Client: The target is a LuxR family bacterial regulatory protein from Enterobacterales.

Target sequence: MKPFYINNLPAYYRLFPKLSKREIEILSMSCAGLDRNEIAIELNISVHTVNNHFNNAVTKYELKSLCKLKALFYFVINESRANSADGLSE

Starting minibinder: PNLEKMSVNEIIALMQRDPSYAAEVLRFADRIKNSDREEMALILAIIAANILFPSPEKRLEYFDILLYEEDGLDELIRIVSKKAEKVNQ

Predicted structure:
């Protein structure tokens, strides 16, 4: 049961090199509107593990809240889409 | 356009096609910032701000305000709305 899968997950690894694969997946799902319980179910992990991933990601960017991390995530992705995968034009 | 009926991605796409909507979207973010849609307000405010004032220096200033100041959403909306009103006149 994977209701959301962001098509660009591999491209997101380049945009967020500090974040692990799992952290990017969980952020993508959260930005799509899933709560922590829903994310835990979709990934077949505990809510505790989901919380740890969010906390680690927030700490890596020295932010005070998940909401602010999600705003950063959206903005960086939006800029990347506007520029296209700019590595391809070379 | 009826912003109340649009997803965040649809609103972003609207601003990309027609940057003149960015000021209206910023006012919408201001209306919903103290509701259960605060997250949407954060996302729209930073994107609208960058569309309205796309300099590298302002981009960094707006990120610092929004992300790292305690009342950053309110402050960002206030600063950018005031500037956008002057430009739109």
């Amino acid at each position: 049961m994977k209701p959301f899968y962001i098509n660009n997950l591999p491209a997101y690894y380049r945009l967020f090199p500090k974040l692990s694969k799992r952290e990017i997946e969980i952020l993508s799902m959260s930005c799509a509107g899933l709560d922590r319980n829903e994310i835990a179910i979709e990934l077949n992990i505990s809510v505790h593990t989901v919380n740890n991933h969010f906390n680690n990601a927030v700490t890596k960017y020295e932010l005070k809240s998940l909401c602010k991390l999600k705003a950063l995530f959206y903005f960086v992705i939006n800029e990347s889409r506007a520029n296209s995968a700019d590595g391809l034009s070379e | 356009p009826n912003l109340e009926k649009m997803s965040v991605n649809e609103i972003i796409a609207l601003m990309q096609r027609d940057p003149s909507y960015a000021a209206e979207v910023l006012r919408f973010a201001d209306r919903i910032k103290n509701s259960d849609r605060e997250e949407m307000a954060l996302i729209l405010a930073i994107i609208a701000a960058n569309i309205l004032f796309p300099s590298p220096e302002k981009r960094l200033e707006y990120f610092d305000i929004l992300l790292y100041e305690e009342d950053g959403l309110d402050e960002l909306i206030r600063i950018v709305s005031k500037k956008a009103e002057k430009v739109n006149q």

Consultant: The structures and binding effects are all computed, not measured, and may be mistaken.

Client: What does the first step, R59N+Y68I, do?

Consultant: The model finds it less likely to bind. In binder helix 4, R59 lies against target F75 and forms a salt bridge with E79, while Y68 hydrogen-bonds to the backbone of target Y61. Neither new side chain can make the same bond. The variant has no reliable pose, and either substitution could be responsible.

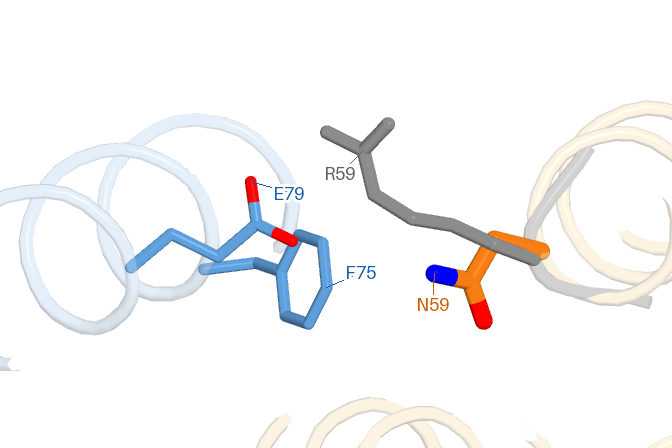
R59N is overlaid on the earlier pose near target F75 and E79, with the old side chain gray, the new one orange and target residues blue. The close-ups each come from a single predicted structure, whose polar contacts are dashed; the text follows the consensus of the predictions, so the two can differ.

Client: And I43Y?

Consultant: Binding is predicted to be less likely. I43, in binder helix 3, rests against target A71 and Y74. Tyrosine may be too bulky there, though its placement is uncertain.

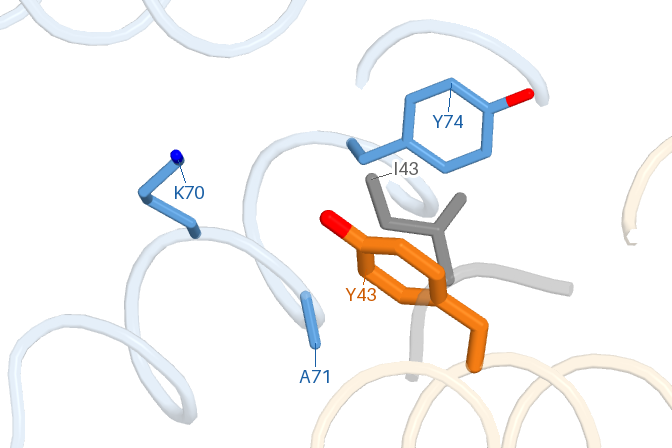
I43Y is shown with target K70, A71 and Y74.

Client: What about I12Q?

Consultant: This is less likely to bind, by the model. I12 in binder helix 1 touches target Y74. No dependable pose emerges, but a polar amide plausibly covers that ring less well.

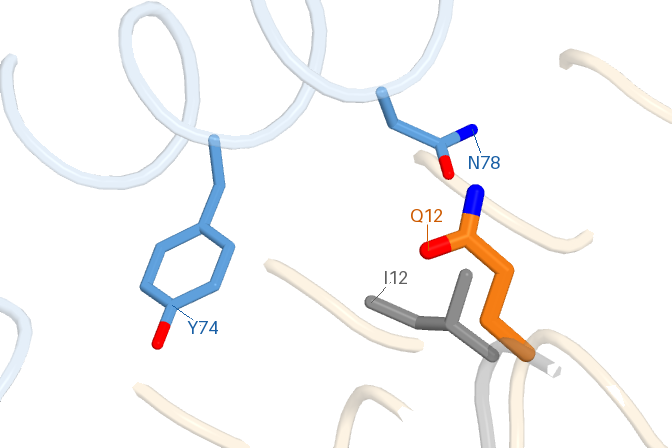
I12Q is overlaid on the earlier pose beside target Y74 and N78.

Client: How does E39D fare?

Consultant: The model rates it more likely to bind, making it the best design so far. The shorter acid in helix 3 keeps the salt bridge to target K70 and now touches target C67, as does binder E38. It may let this end of the helix sit closer.

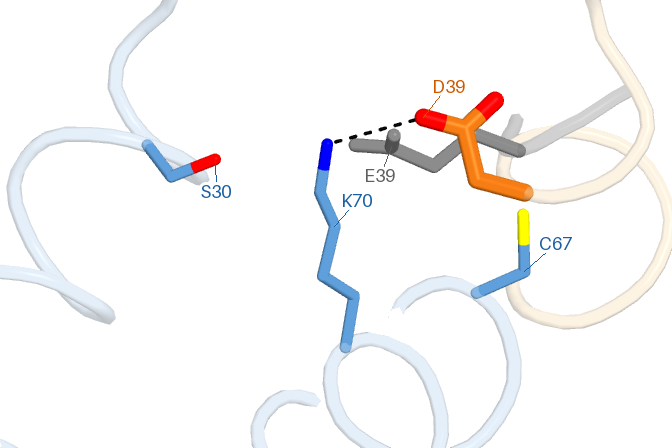
E39D appears with target S30, C67 and K70.

Client: With D39 carried forward, what does L42W do?

Consultant: Predicted binding becomes far less likely. L42 in helix 3 nestles against target C67 and K68. The variant cannot be placed confidently, perhaps because the large indole crowds them.

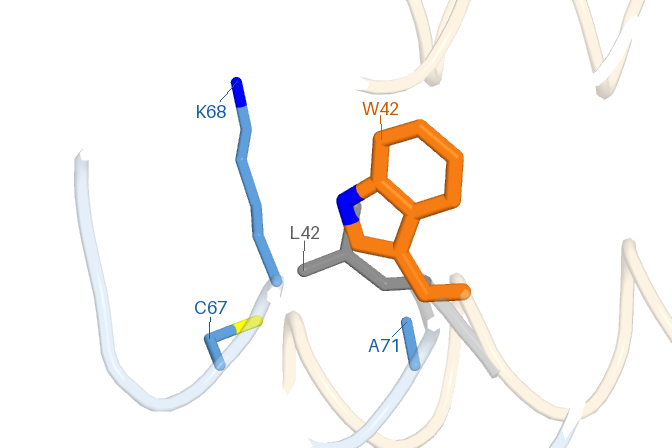
L42W is shown beside target C67, K68 and A71.

Client: And E38R?

Consultant: It is much less likely to bind, by the model. Binder E38 touches target C67, whereas arginine yields no trustworthy pose. Reversing the charge may be unfavorable near target K68 and K70.

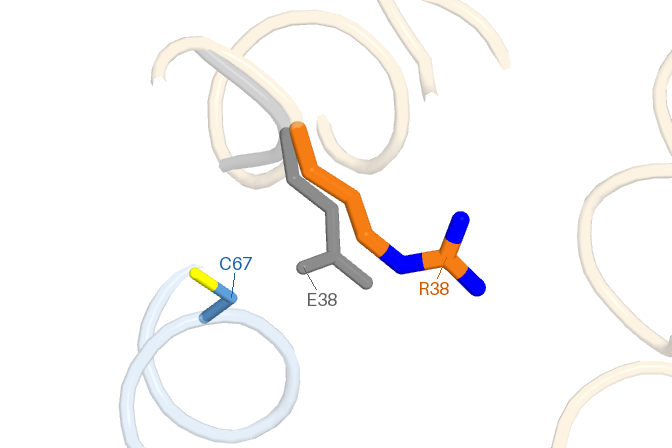
E38R is overlaid on the earlier pose near target C67.

Client: What happens with L66F?

Consultant: The computed likelihood of binding drops sharply. L66 in helix 4 makes a backbone hydrogen bond with target K68, and the variant has no settled pose. Phenylalanine has the same backbone, so that contact doesn't explain the loss.

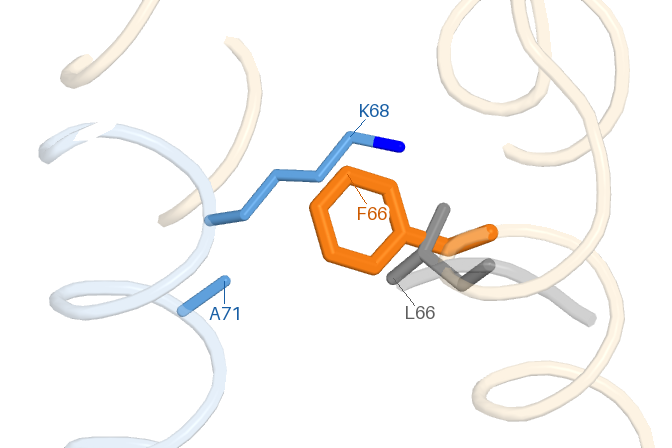
L66F appears with target K68 and A71.

Client: How about L42E?

Consultant: It is about as likely to bind, by the model, so L42 stays. Glutamate still touches target C67 and K68 and adds a salt bridge to K68. However, binder I43 and R59 lose packing against target A71 and E79 respectively, and binder L67 loses its backbone bond to K68. Gain and losses may cancel.

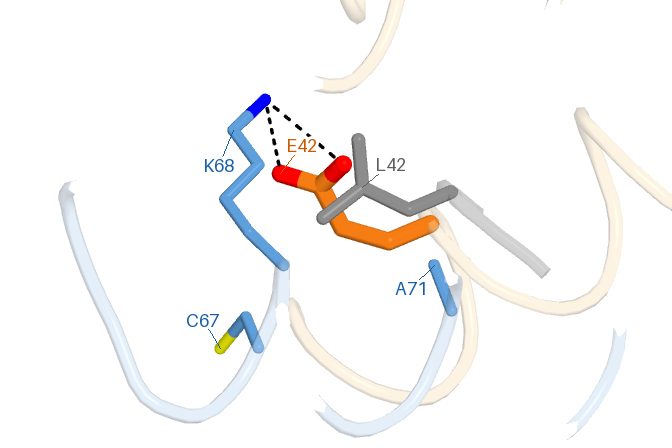
L42E is shown with target C67, K68 and A71.

Client: What does E38Q+L67K give?

Consultant: A design predicted to be far less likely to bind, with no reliable pose. Binder E38 loses its charge beside target C67. L67, in helix 4, sits among target L63, K68 and L72, where lysine would put a positive charge beside two leucines and another lysine. That looks costly, but this step doesn't separate the substitutions.

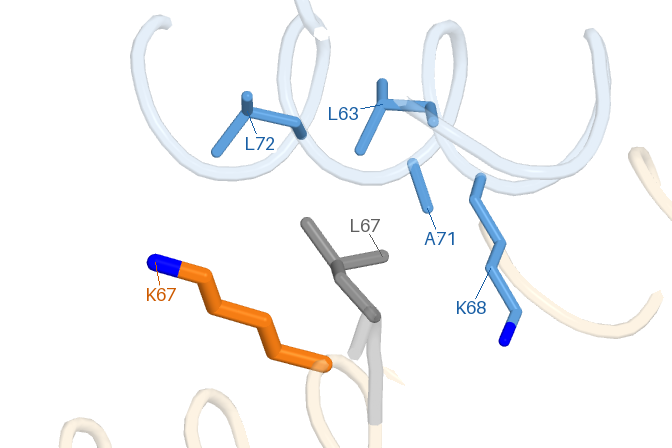
L67K is shown with target L63, K68, A71 and L72.

Client: And R59N+Y68K?

Consultant: Binding is far less likely in the model, and the pose is uncertain. Asparagine gives up the salt bridge to target E79, while lysine replaces a ring that lies on target L63 and bonds to Y61. Either loss could matter.

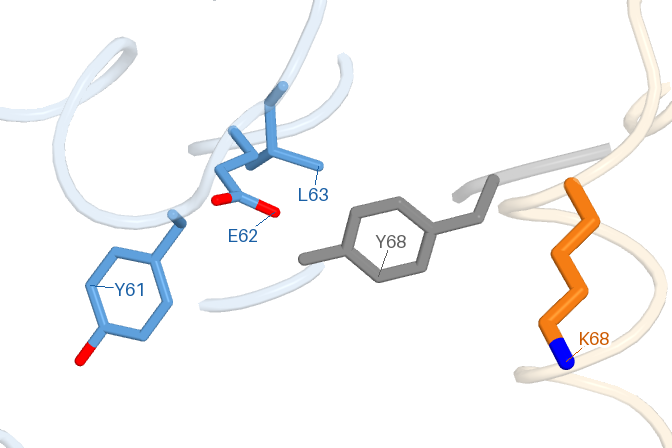
Y68K is overlaid on the earlier pose near target Y61, E62 and L63.

Client: What about I43L+F63Y?

Consultant: The model judges the pair much less likely to bind and cannot place it confidently. Binder I43 fits against target K70, A71 and Y74, and F63 in helix 4 against target L72 and F75. Moving a branch at 43 or adding a hydroxyl at 63 could disturb that packing.

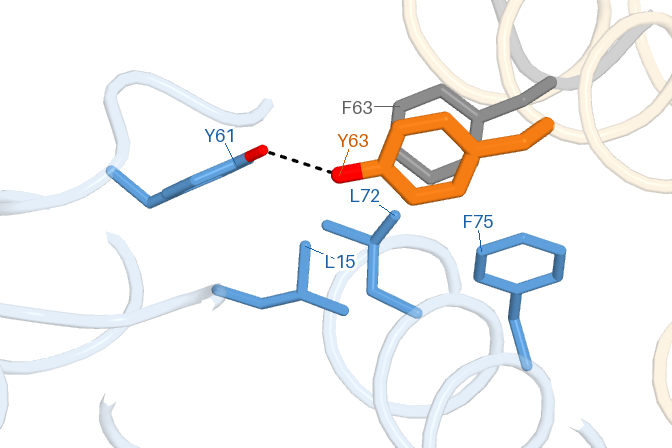
F63Y appears with target L15, Y61, L72 and F75.

Client: How does Y68F do?

Consultant: It is far less likely to bind, by the model. Only the hydroxyl is removed, which suggests that the hydrogen bond to the backbone of target Y61 matters and a ring beside target L63 is insufficient. Without a firm pose, that remains an inference.

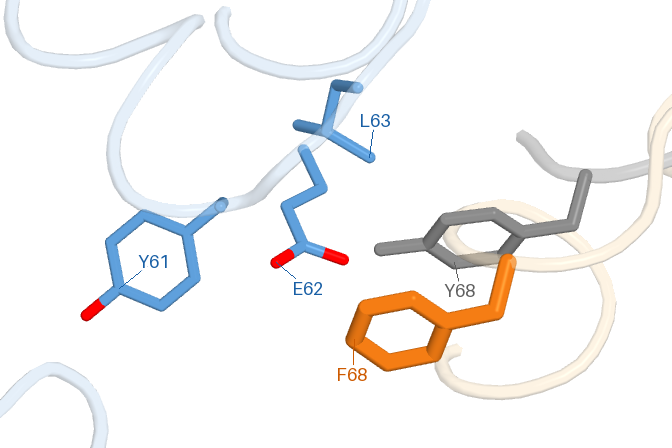
Y68F is shown beside target Y61, E62 and L63.

Client: And F63L?

Consultant: Binding is predicted to be more likely, and this becomes the best design so far. Leucine keeps the contacts with target L72 and F75, and binder L60 now reaches F75 too. A smaller hydrophobic side chain may let helix 4 settle more snugly.

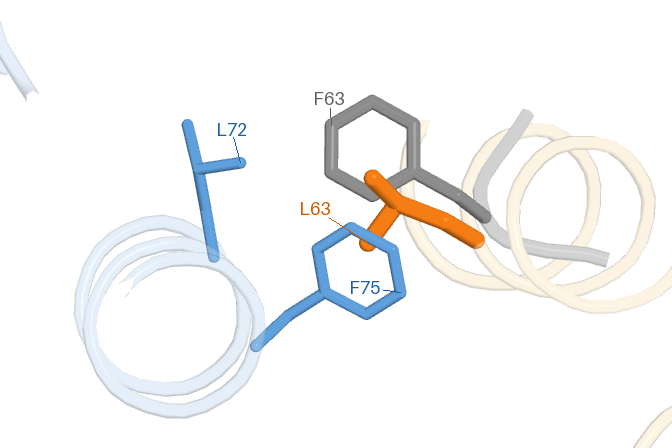
F63L appears with target L72 and F75.

Client: Building on E39D+F63L, what does I12L+I43V do?

Consultant: The model makes it far less likely to bind. Binder L12 still touches target Y74, but V43 reaches only target A71 and Y74, missing K70. Binder E38, D39 and L60 also lose packing against target C67, K70 and F75 respectively. The fit seems to loosen broadly, though neither substitution is isolated.

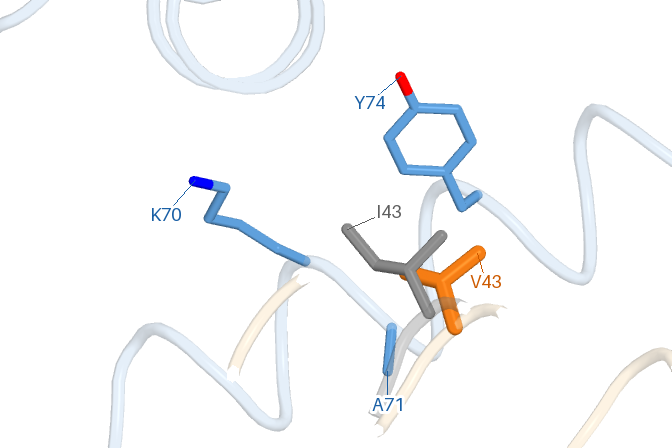
I43V is shown with target K70, A71 and Y74.

Client: What about L42F?

Consultant: It is less likely to bind, by the model. The ring still meets target C67 and K68, but binder I43 loses target A71, I46 loses target F75, and L66 loses its backbone bond to K68. With tryptophan also disfavored and glutamate tolerated, bulk appears to be the problem here.

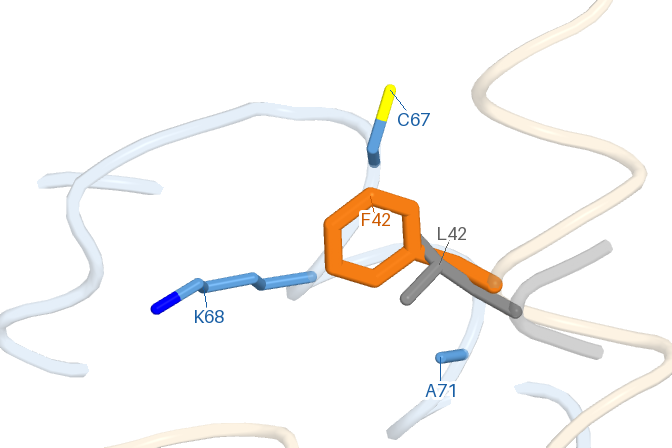
L42F appears beside target C67, K68 and A71.

Client: And L63V+L66D in the binder?

Consultant: Modelled binding is much less likely, with no clear pose. Valine may fall short of target L72 and F75, which leucine reaches. Aspartate puts a charge beside the backbone bond to target K68. Their separate effects are unknown.

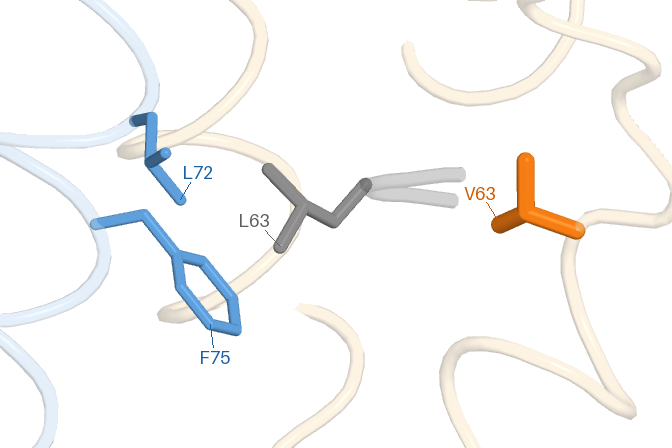
Binder L63V is overlaid on the earlier pose near target L72 and F75.

Client: What does I43L do alone?

Consultant: It leaves the design far less likely to bind, by the model. Leucine keeps target Y74 but loses K70 and A71, and binder I47 comes off target N78. Since the two side chains are the same size, isoleucine's branching probably matters.

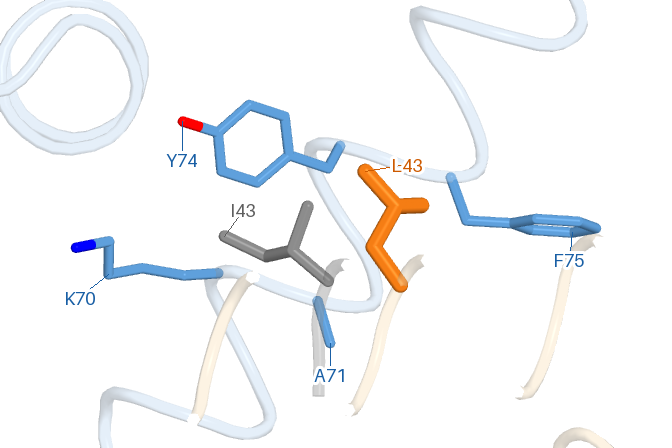
I43L is shown with target K70, A71, Y74 and F75.

Client: How about N50Q+P56R?

Consultant: The model finds this more likely to bind, so it becomes the best design so far. N50 in helix 3 only touches target F75. The longer Q50 keeps that contact, rests on target N78, and hydrogen-bonds to N78, E79 and the F75 backbone. In helix 4, P56 has no steady target contact and R56 just grazes E79. The contacts point toward glutamine, but no step separates the two.

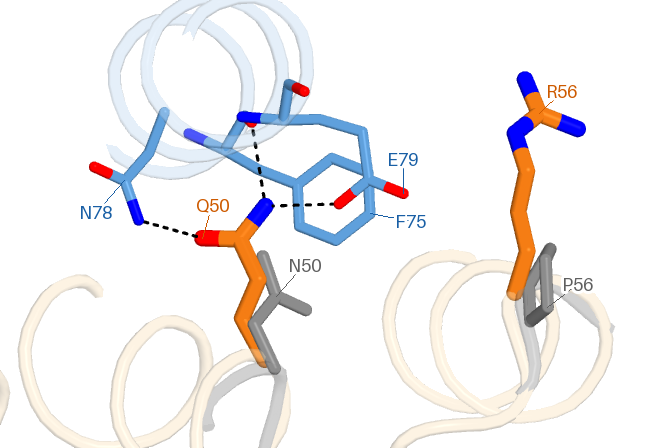
N50Q+P56R appears with target F75, N78 and E79.

Client: Which design is best overall?

Consultant: The one carrying E39D+N50Q+P56R+F63L. It is predicted to be far more likely to bind than the start, with a confidently modelled interface.

Its sequence: PNLEKMSVNEIIALMQRDPSYAAEVLRFADRIKNSDREDMALILAIIAAQILFPSREKRLEYLDILLYEEDGLDELIRIVSKKAEKVNQ

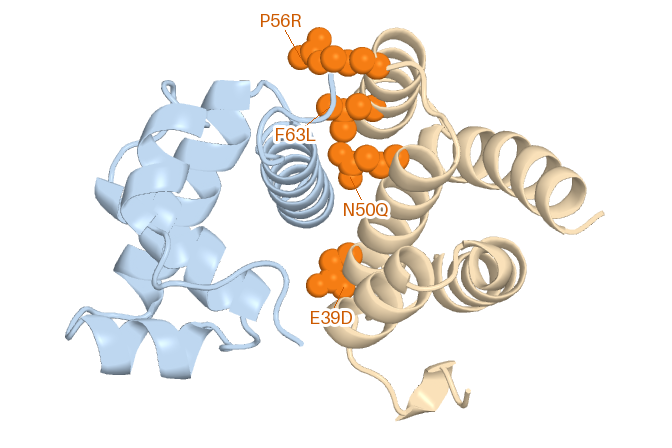
The whole final complex shows the target in pale blue and the binder in pale orange, with side chains that differ from the start as orange spheres.

Client: So what does this target want from a binder?

Consultant: The predictions favor closely fitted aliphatic side chains at the center: binder I12, I43 and I47 on target Y74, binder I46, L60 and L63 on target F75, and binder L67 on target L63 and L72. Shape appears to count, with isoleucine preferred at 43 and leucine at 63.

Around that core, they favor polar groups of suitable reach: binder D39 for target K70, R59 for target E79, the Y68 hydroxyl for the target Y61 backbone, and Q50, introduced alongside R56, for target N78 and E79. They disfavor aromatic rings at binder positions 42, 43 and 66, glutamine at 12, arginine at 38 and removal of the hydroxyl at 68.